The target, a copper-exporting P-type ATPase from unclassified Chloroflexota (possibly a single domain): MTRPITFIDLGVGGMTCDDCVVHVTEALESVPGVERATVDLESRSAVVEASPDVPAAALAAAVRATGQYNAFERRRRPASDG

The starting antibody Fv, numbered sequentially along each chain: VH: EVQLVESGGGLVQPGGSLRLSCAASGFTISDYFMSWVRQAPGKGLEWVSLIFPDGYTNYADSVKGRFIISRDNSKNTLYLQMNSLRAEDTAVYYCARTTDNGEDPVWGQGTTVTVSS VL: DIQLTQSPSFLSASVGDRVTITCRASQGIGKYLAWYQQKPGKAPKLLIYGASKLQSGVPSRFSGSGSGTEFKLTISSLQPEDFATYYCQQTDNFDTLTFGQGTRLEIK

The site consisted mostly of target strands, offering Gly11–Val12–Gly13, Asn70 and Phe72, with positive charges from Arg44, Arg74 and helical Arg64. Binder residues are marked VH or VL throughout. All structures and outcomes here were model predictions, and none came from an experiment.

## Mutant 1

VL F94S+D95L+T96I was computed to be unfavorable relative to the starting incumbent. In CDR-L3, VL Phe94 had covered target residues 11–13, Asn70 and Phe72, whereas serine held none steadily. VL Leu95 touched target Gly13 and Asn70 but lacked aspartate's hydrogen bond, and VL position 96 stayed out of contact. Lost packing plausibly outweighed new hydrogen bonds to the target backbone.

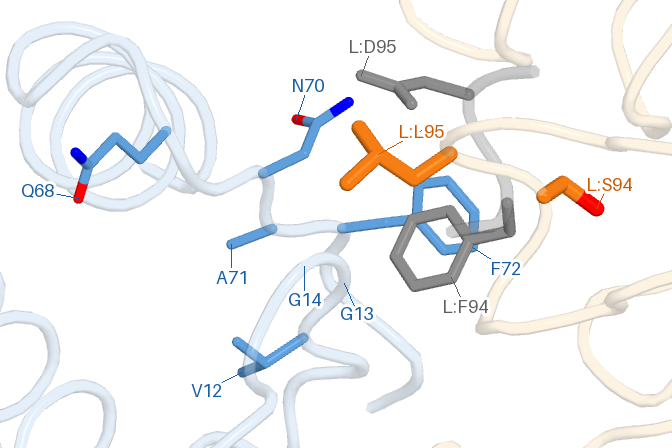
VL F94S+D95L near target Gly13, Asn70 and Phe72, with old side chains gray, new ones orange and target residues blue. In every panel, a dashed line is a polar contact in that particular model; the text follows the consensus of the predictions, so the two can differ.

## Mutant 2

VH F33V + VL Y32W+N93L was inferior by the score. Valine in CDR-H1 lost the aromatic contact with target Phe72, although VL Leu93 reached that ring. In CDR-L1, VL Trp32 still leaned on target Arg44 but gave up tyrosine's hydrogen bonds to the target backbone at Glu42 and Ser43.

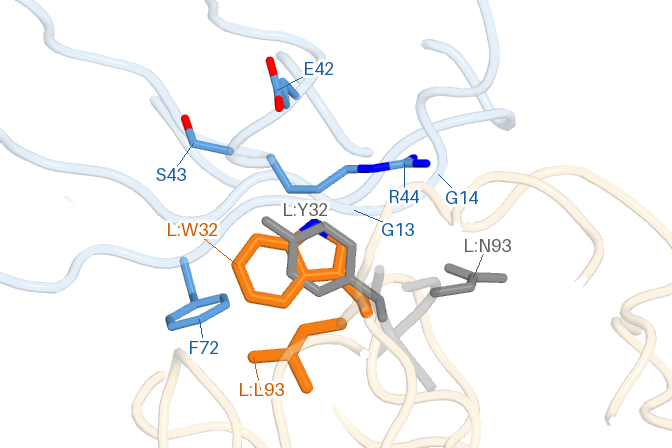
VL Y32W+N93L near target Glu42, Ser43, Arg44 and Phe72.

## Mutant 3

VL N93F+D95P was computed to be roughly neutral, so the incumbent stayed. VL Phe93 gained contact with target Phe72, while VL Pro95 surrendered the hydrogen bond to target Asn70. Gains and losses may have cancelled.

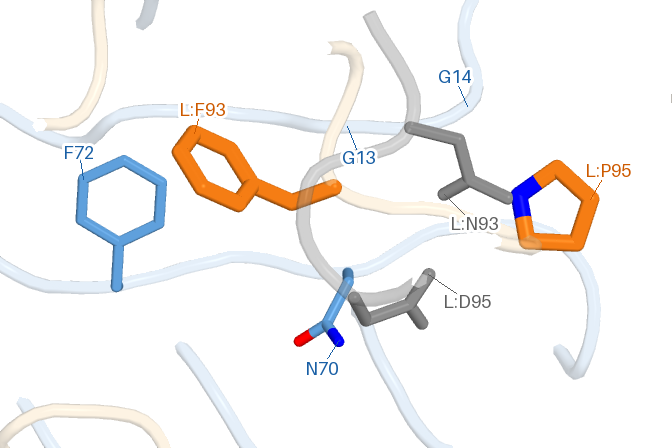
VL N93F+D95P beside target Asn70 and Phe72.

## Mutant 4

VH D54E+Y56Q was predicted to destabilize the complex severely. These CDR-H2 positions had gripped target Arg64, aspartate through a salt bridge and tyrosine through packing. No reliable pose emerged, suggesting that keeping the negative charge was insufficient.

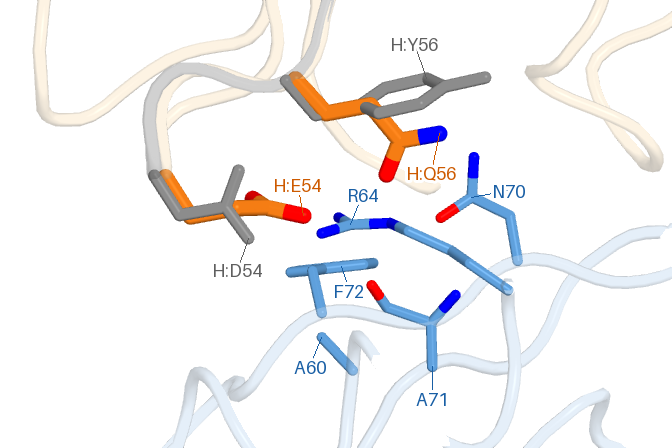
VH D54E+Y56Q overlaid on the earlier pose, near target Arg64 and Asn70.

## Mutant 5

VH D100E + VL F94S scored as inferior. In CDR-H3, VH Glu100 kept the salt bridge to target Arg74 but left target Phe72. VL Ser94 merely grazed the surface, and VL Asp95 lost its hydrogen bond to target Asn70. Small, polar serine again looked a poor substitute for a ring.

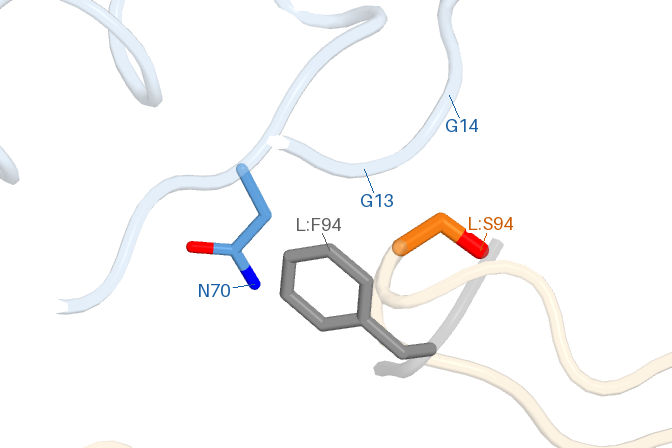
VL F94S near target Gly13, Gly14 and Asn70, with the old binder overlaid on the new pose.

## Mutant 6

VL N93P+F94I was predicted to stabilize the complex and became the incumbent. VL Pro93 settled against target Phe72, while VL Ile94 kept phenylalanine's partners and added target Ala71. Glycines leave the target backbone accessible, which may suit a compact branched side chain, and proline may have stiffened the loop. Neither swap was tested alone.

The pose also shifted: VL Tyr32 and Asp92 now engaged target Arg74, while VH Asp100 lost its salt bridge there.

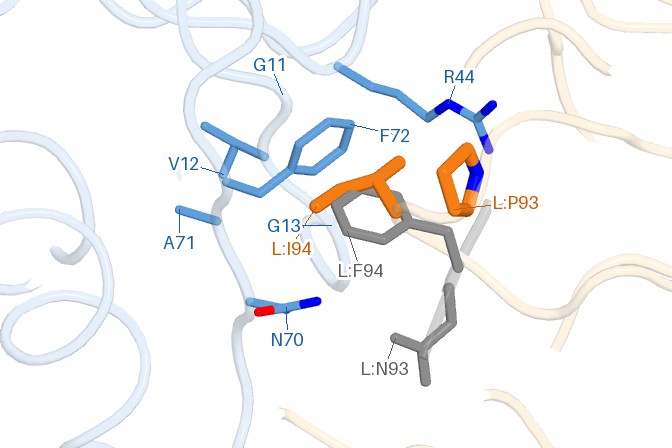
VL N93P+F94I against target residues 11–13 and 70–72.

## Mutant 7

VH D54S+Y56E + VL I29L was computed to be highly unfavorable, with no trustworthy pose. Target Arg64 lost its aspartate and aromatic partners, and an acid two positions along apparently could not compensate. VL Ile29 had only brushed target Arg44.

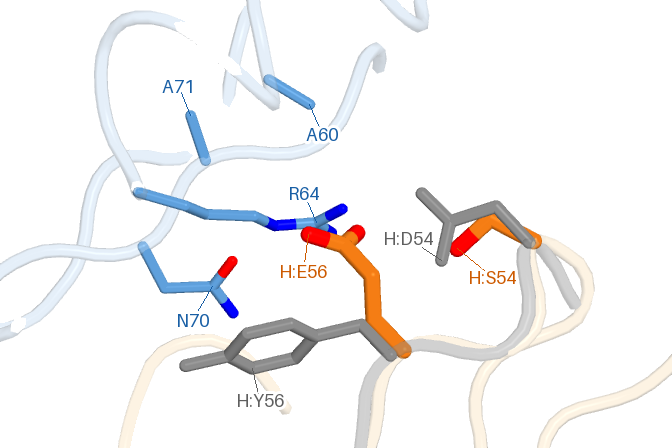
VH D54S+Y56E overlaid on the earlier pose, near target Ala60, Arg64 and Asn70.

## Mutant 8

VL Y32D+D92I+I94L was far inferior by the score. The VL hydrogen bond and salt bridge to target Arg74 disappeared, and in a shifted pose VL Asp32 paired with target Arg44. VL Leu94 lost target Gly11, Val12, Ala71 and Phe72, hinting that shape mattered alongside hydrophobicity.

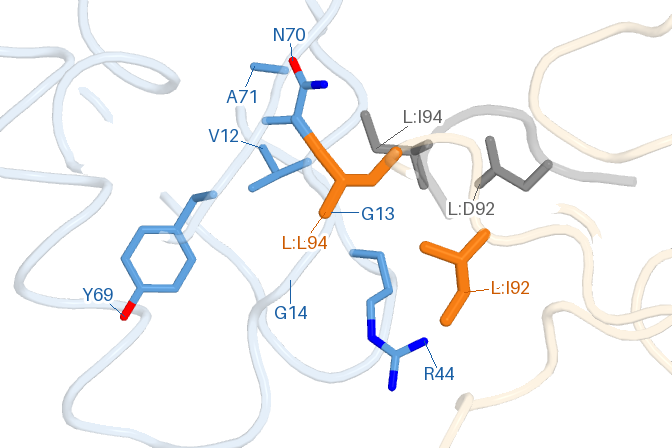
VL D92I+I94L near target Gly13, Arg44 and Asn70.

## Mutant 9

VH Y56N + VL I94G was predicted to destabilize the complex. VH Asn56 retained target Arg64 but not Asn70. Without a side chain, VL Gly94 scarcely reached the patch isoleucine had covered, a likely part of the cost.

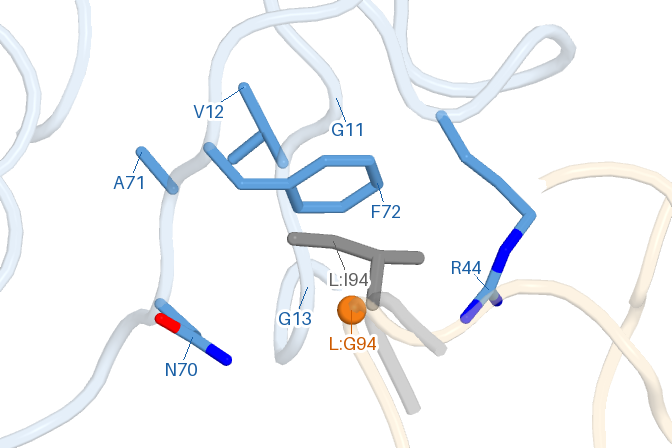
VL I94G opposite target residues 11–13 and 70–72.

## Mutant 10

For VH D54S+Y56R, the computed effect was strongly unfavorable. The swaps removed the acid facing target Arg64 and introduced a positive charge nearby. Repulsion was plausible, but the pose was too uncertain to tell.

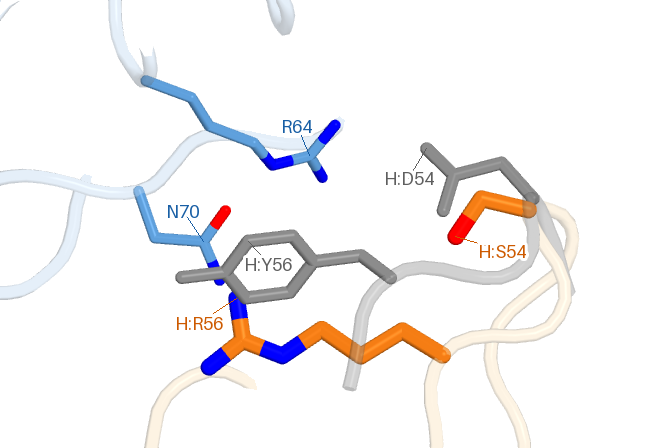
VH D54S+Y56R near target Arg64 and Asn70.

## Mutant 11

VH D54E+Y56F + VL I94F scored as greatly inferior. The swaps lengthened the acid and removed a hydroxyl beside target Arg64, and returned a bulky ring to CDR-L3. With no dependable pose, contacts could not explain why such conservative changes cost so much.

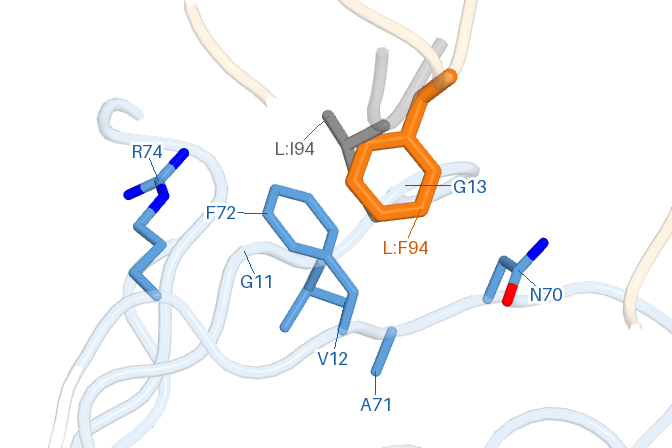
VL I94F near target Val12, Asn70 and Phe72.

## Mutant 12

VH P53L + VL D95L+L97I was computed to be favorable, and all three swaps joined the incumbent. VL Leu95 replaced a salt bridge to target Arg44 with packing, which arginine's long aliphatic stem allows. VL Gln27 gained a hydrogen bond to the same arginine, and VH Asp100 recovered its salt bridge to target Arg74. VH position 53 and VL position 97 made no lasting contact before or after, so any contribution was presumably indirect.

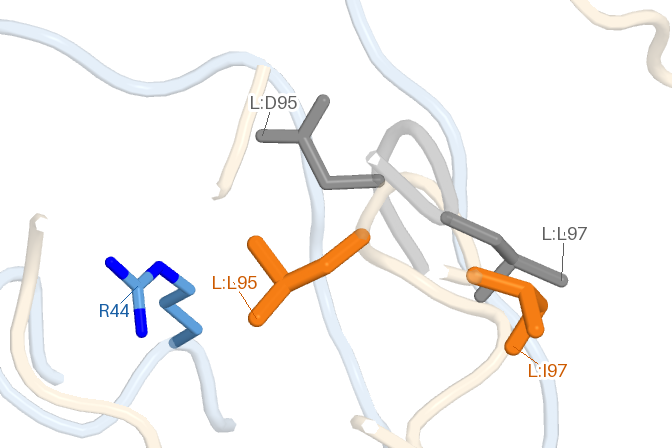
VL D95L+L97I shown with target Arg44.

## Mutant 13

VH D100E + VL Y32F+L95P was predicted to destabilize the complex sharply and could not be placed reliably. The swaps lengthened one acid serving target Arg74, deleted the hydroxyl bonded to it, and removed the leucine against target Arg44. Any of these might have hurt.

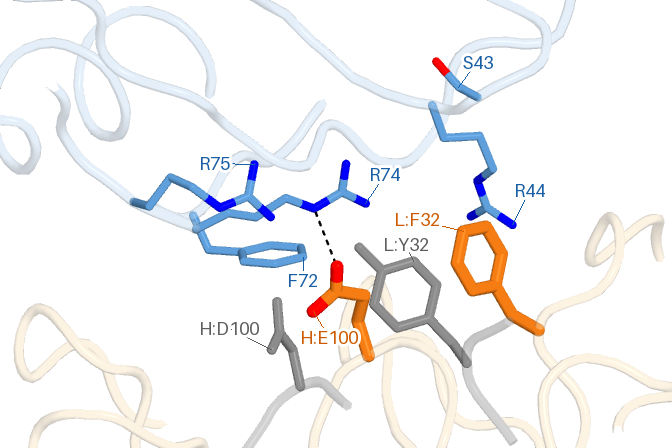
VH D100E + VL Y32F near target Arg44, Phe72 and Arg74.

## Mutant 14

By the score, VH F33I + VL P93F was far inferior. VH Ile33 lost target Phe72, as valine had. VL Phe93 spread onto target residues 11–13, the pose moved, and VL Gln27 and Gly28 lost their hydrogen bonds to target Arg44. The larger ring may have gained contact at its neighbors' expense.

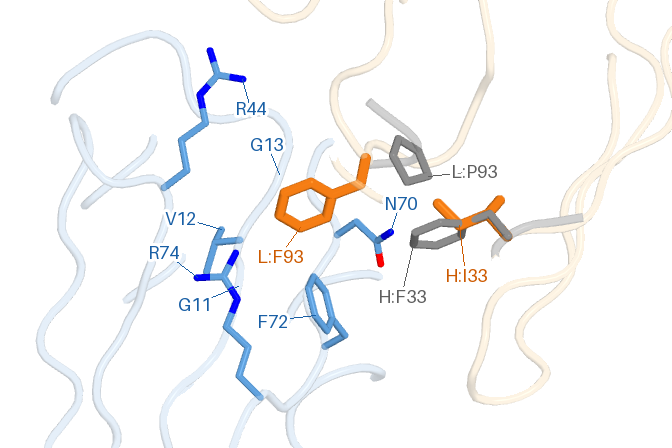
VH F33I + VL P93F near target Val12, Arg44 and Phe72, with the old binder overlaid on the new pose.

## Mutant 15

VL G28A+D92Y+I94V was computed to be very unfavorable. VL Ala28 preserved the backbone hydrogen bond to target Arg44. In an altered pose, VL Tyr92 gained packing and hydrogen bonds but forfeited the salt bridge to target Arg74, while the shorter VL Val94 reached only target Gly13, Asn70 and Phe72. The new contacts apparently did not repay those losses.

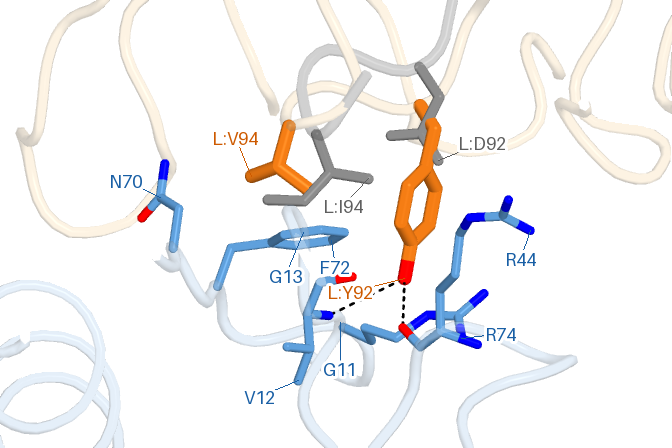
VL D92Y+I94V near target Val12, Arg44, Phe72 and Arg74.

## Mutant 16

VH D54E+Y56R + VL L95M scored as much inferior, without a credible pose. Both partners of target Arg64 had changed again, making them likelier causes than the flexible methionine replacing leucine beside target Arg44.

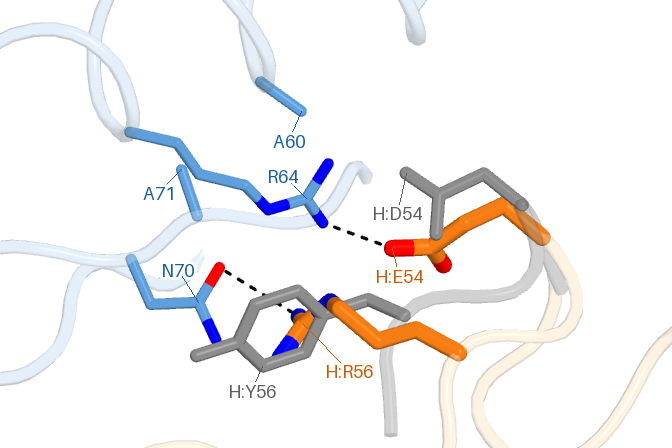
VH D54E+Y56R overlaid on the earlier pose, near target Arg64 and Asn70.

## Mutant 17

VH Y56S + VL D92F+I94S was predicted to destabilize the complex greatly. It removed the ring against target Arg64, an acid paired with target Arg74 and the central isoleucine. The pose was unresolved, so their shares of the loss remained unknown.

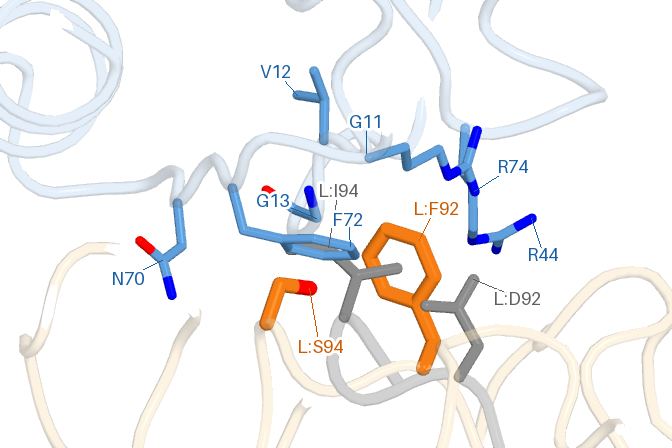
VL D92F+I94S near target Gly13, Phe72 and Arg74.

## The final design

The best design was mutant 12, carrying VH P53L + VL N93P+F94I+D95L+L97I: VH: EVQLVESGGGLVQPGGSLRLSCAASGFTISDYFMSWVRQAPGKGLEWVSLIFLDGYTNYADSVKGRFIISRDNSKNTLYLQMNSLRAEDTAVYYCARTTDNGEDPVWGQGTTVTVSS VL: DIQLTQSPSFLSASVGDRVTITCRASQGIGKYLAWYQQKPGKAPKLLIYGASKLQSGVPSRFSGSGSGTEFKLTISSLQPEDFATYYCQQTDPILTITFGQGTRLEIK

It was far superior to the start by the score, with a confidently modelled interface.

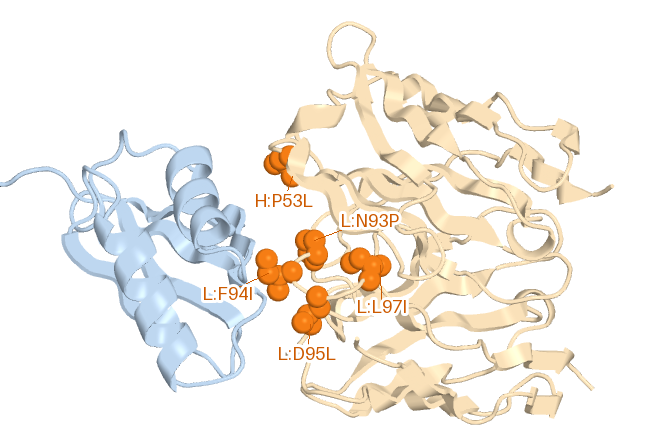
The final complex, with the target pale blue, the binder pale orange and side chains changed from the start as orange spheres.

The predictions favored a nonpolar center: VL Ile94 across target residues 11–13 and 70–72, with VL Pro93 and aromatic VH Phe33 and Phe52 around target Phe72. They also favored partners for each surrounding arginine. Target Arg64 took VH Asp54 and Tyr56, and target Arg74 took VH Asp100 plus VL Asp92 and Tyr32, both combining short acids with a tyrosine. Target Arg44 took packing from VL Leu95 and hydrogen bonds from VL Gln27 and Gly28.

The predictions disfavored mutants that shrank VL position 94, removed the VH Phe33 ring, neutralized VL Asp92, lengthened VH Asp100, or replaced VH Asp54 and Tyr56 together. Because swaps always came in groups, these preferences for individual positions remained inferences.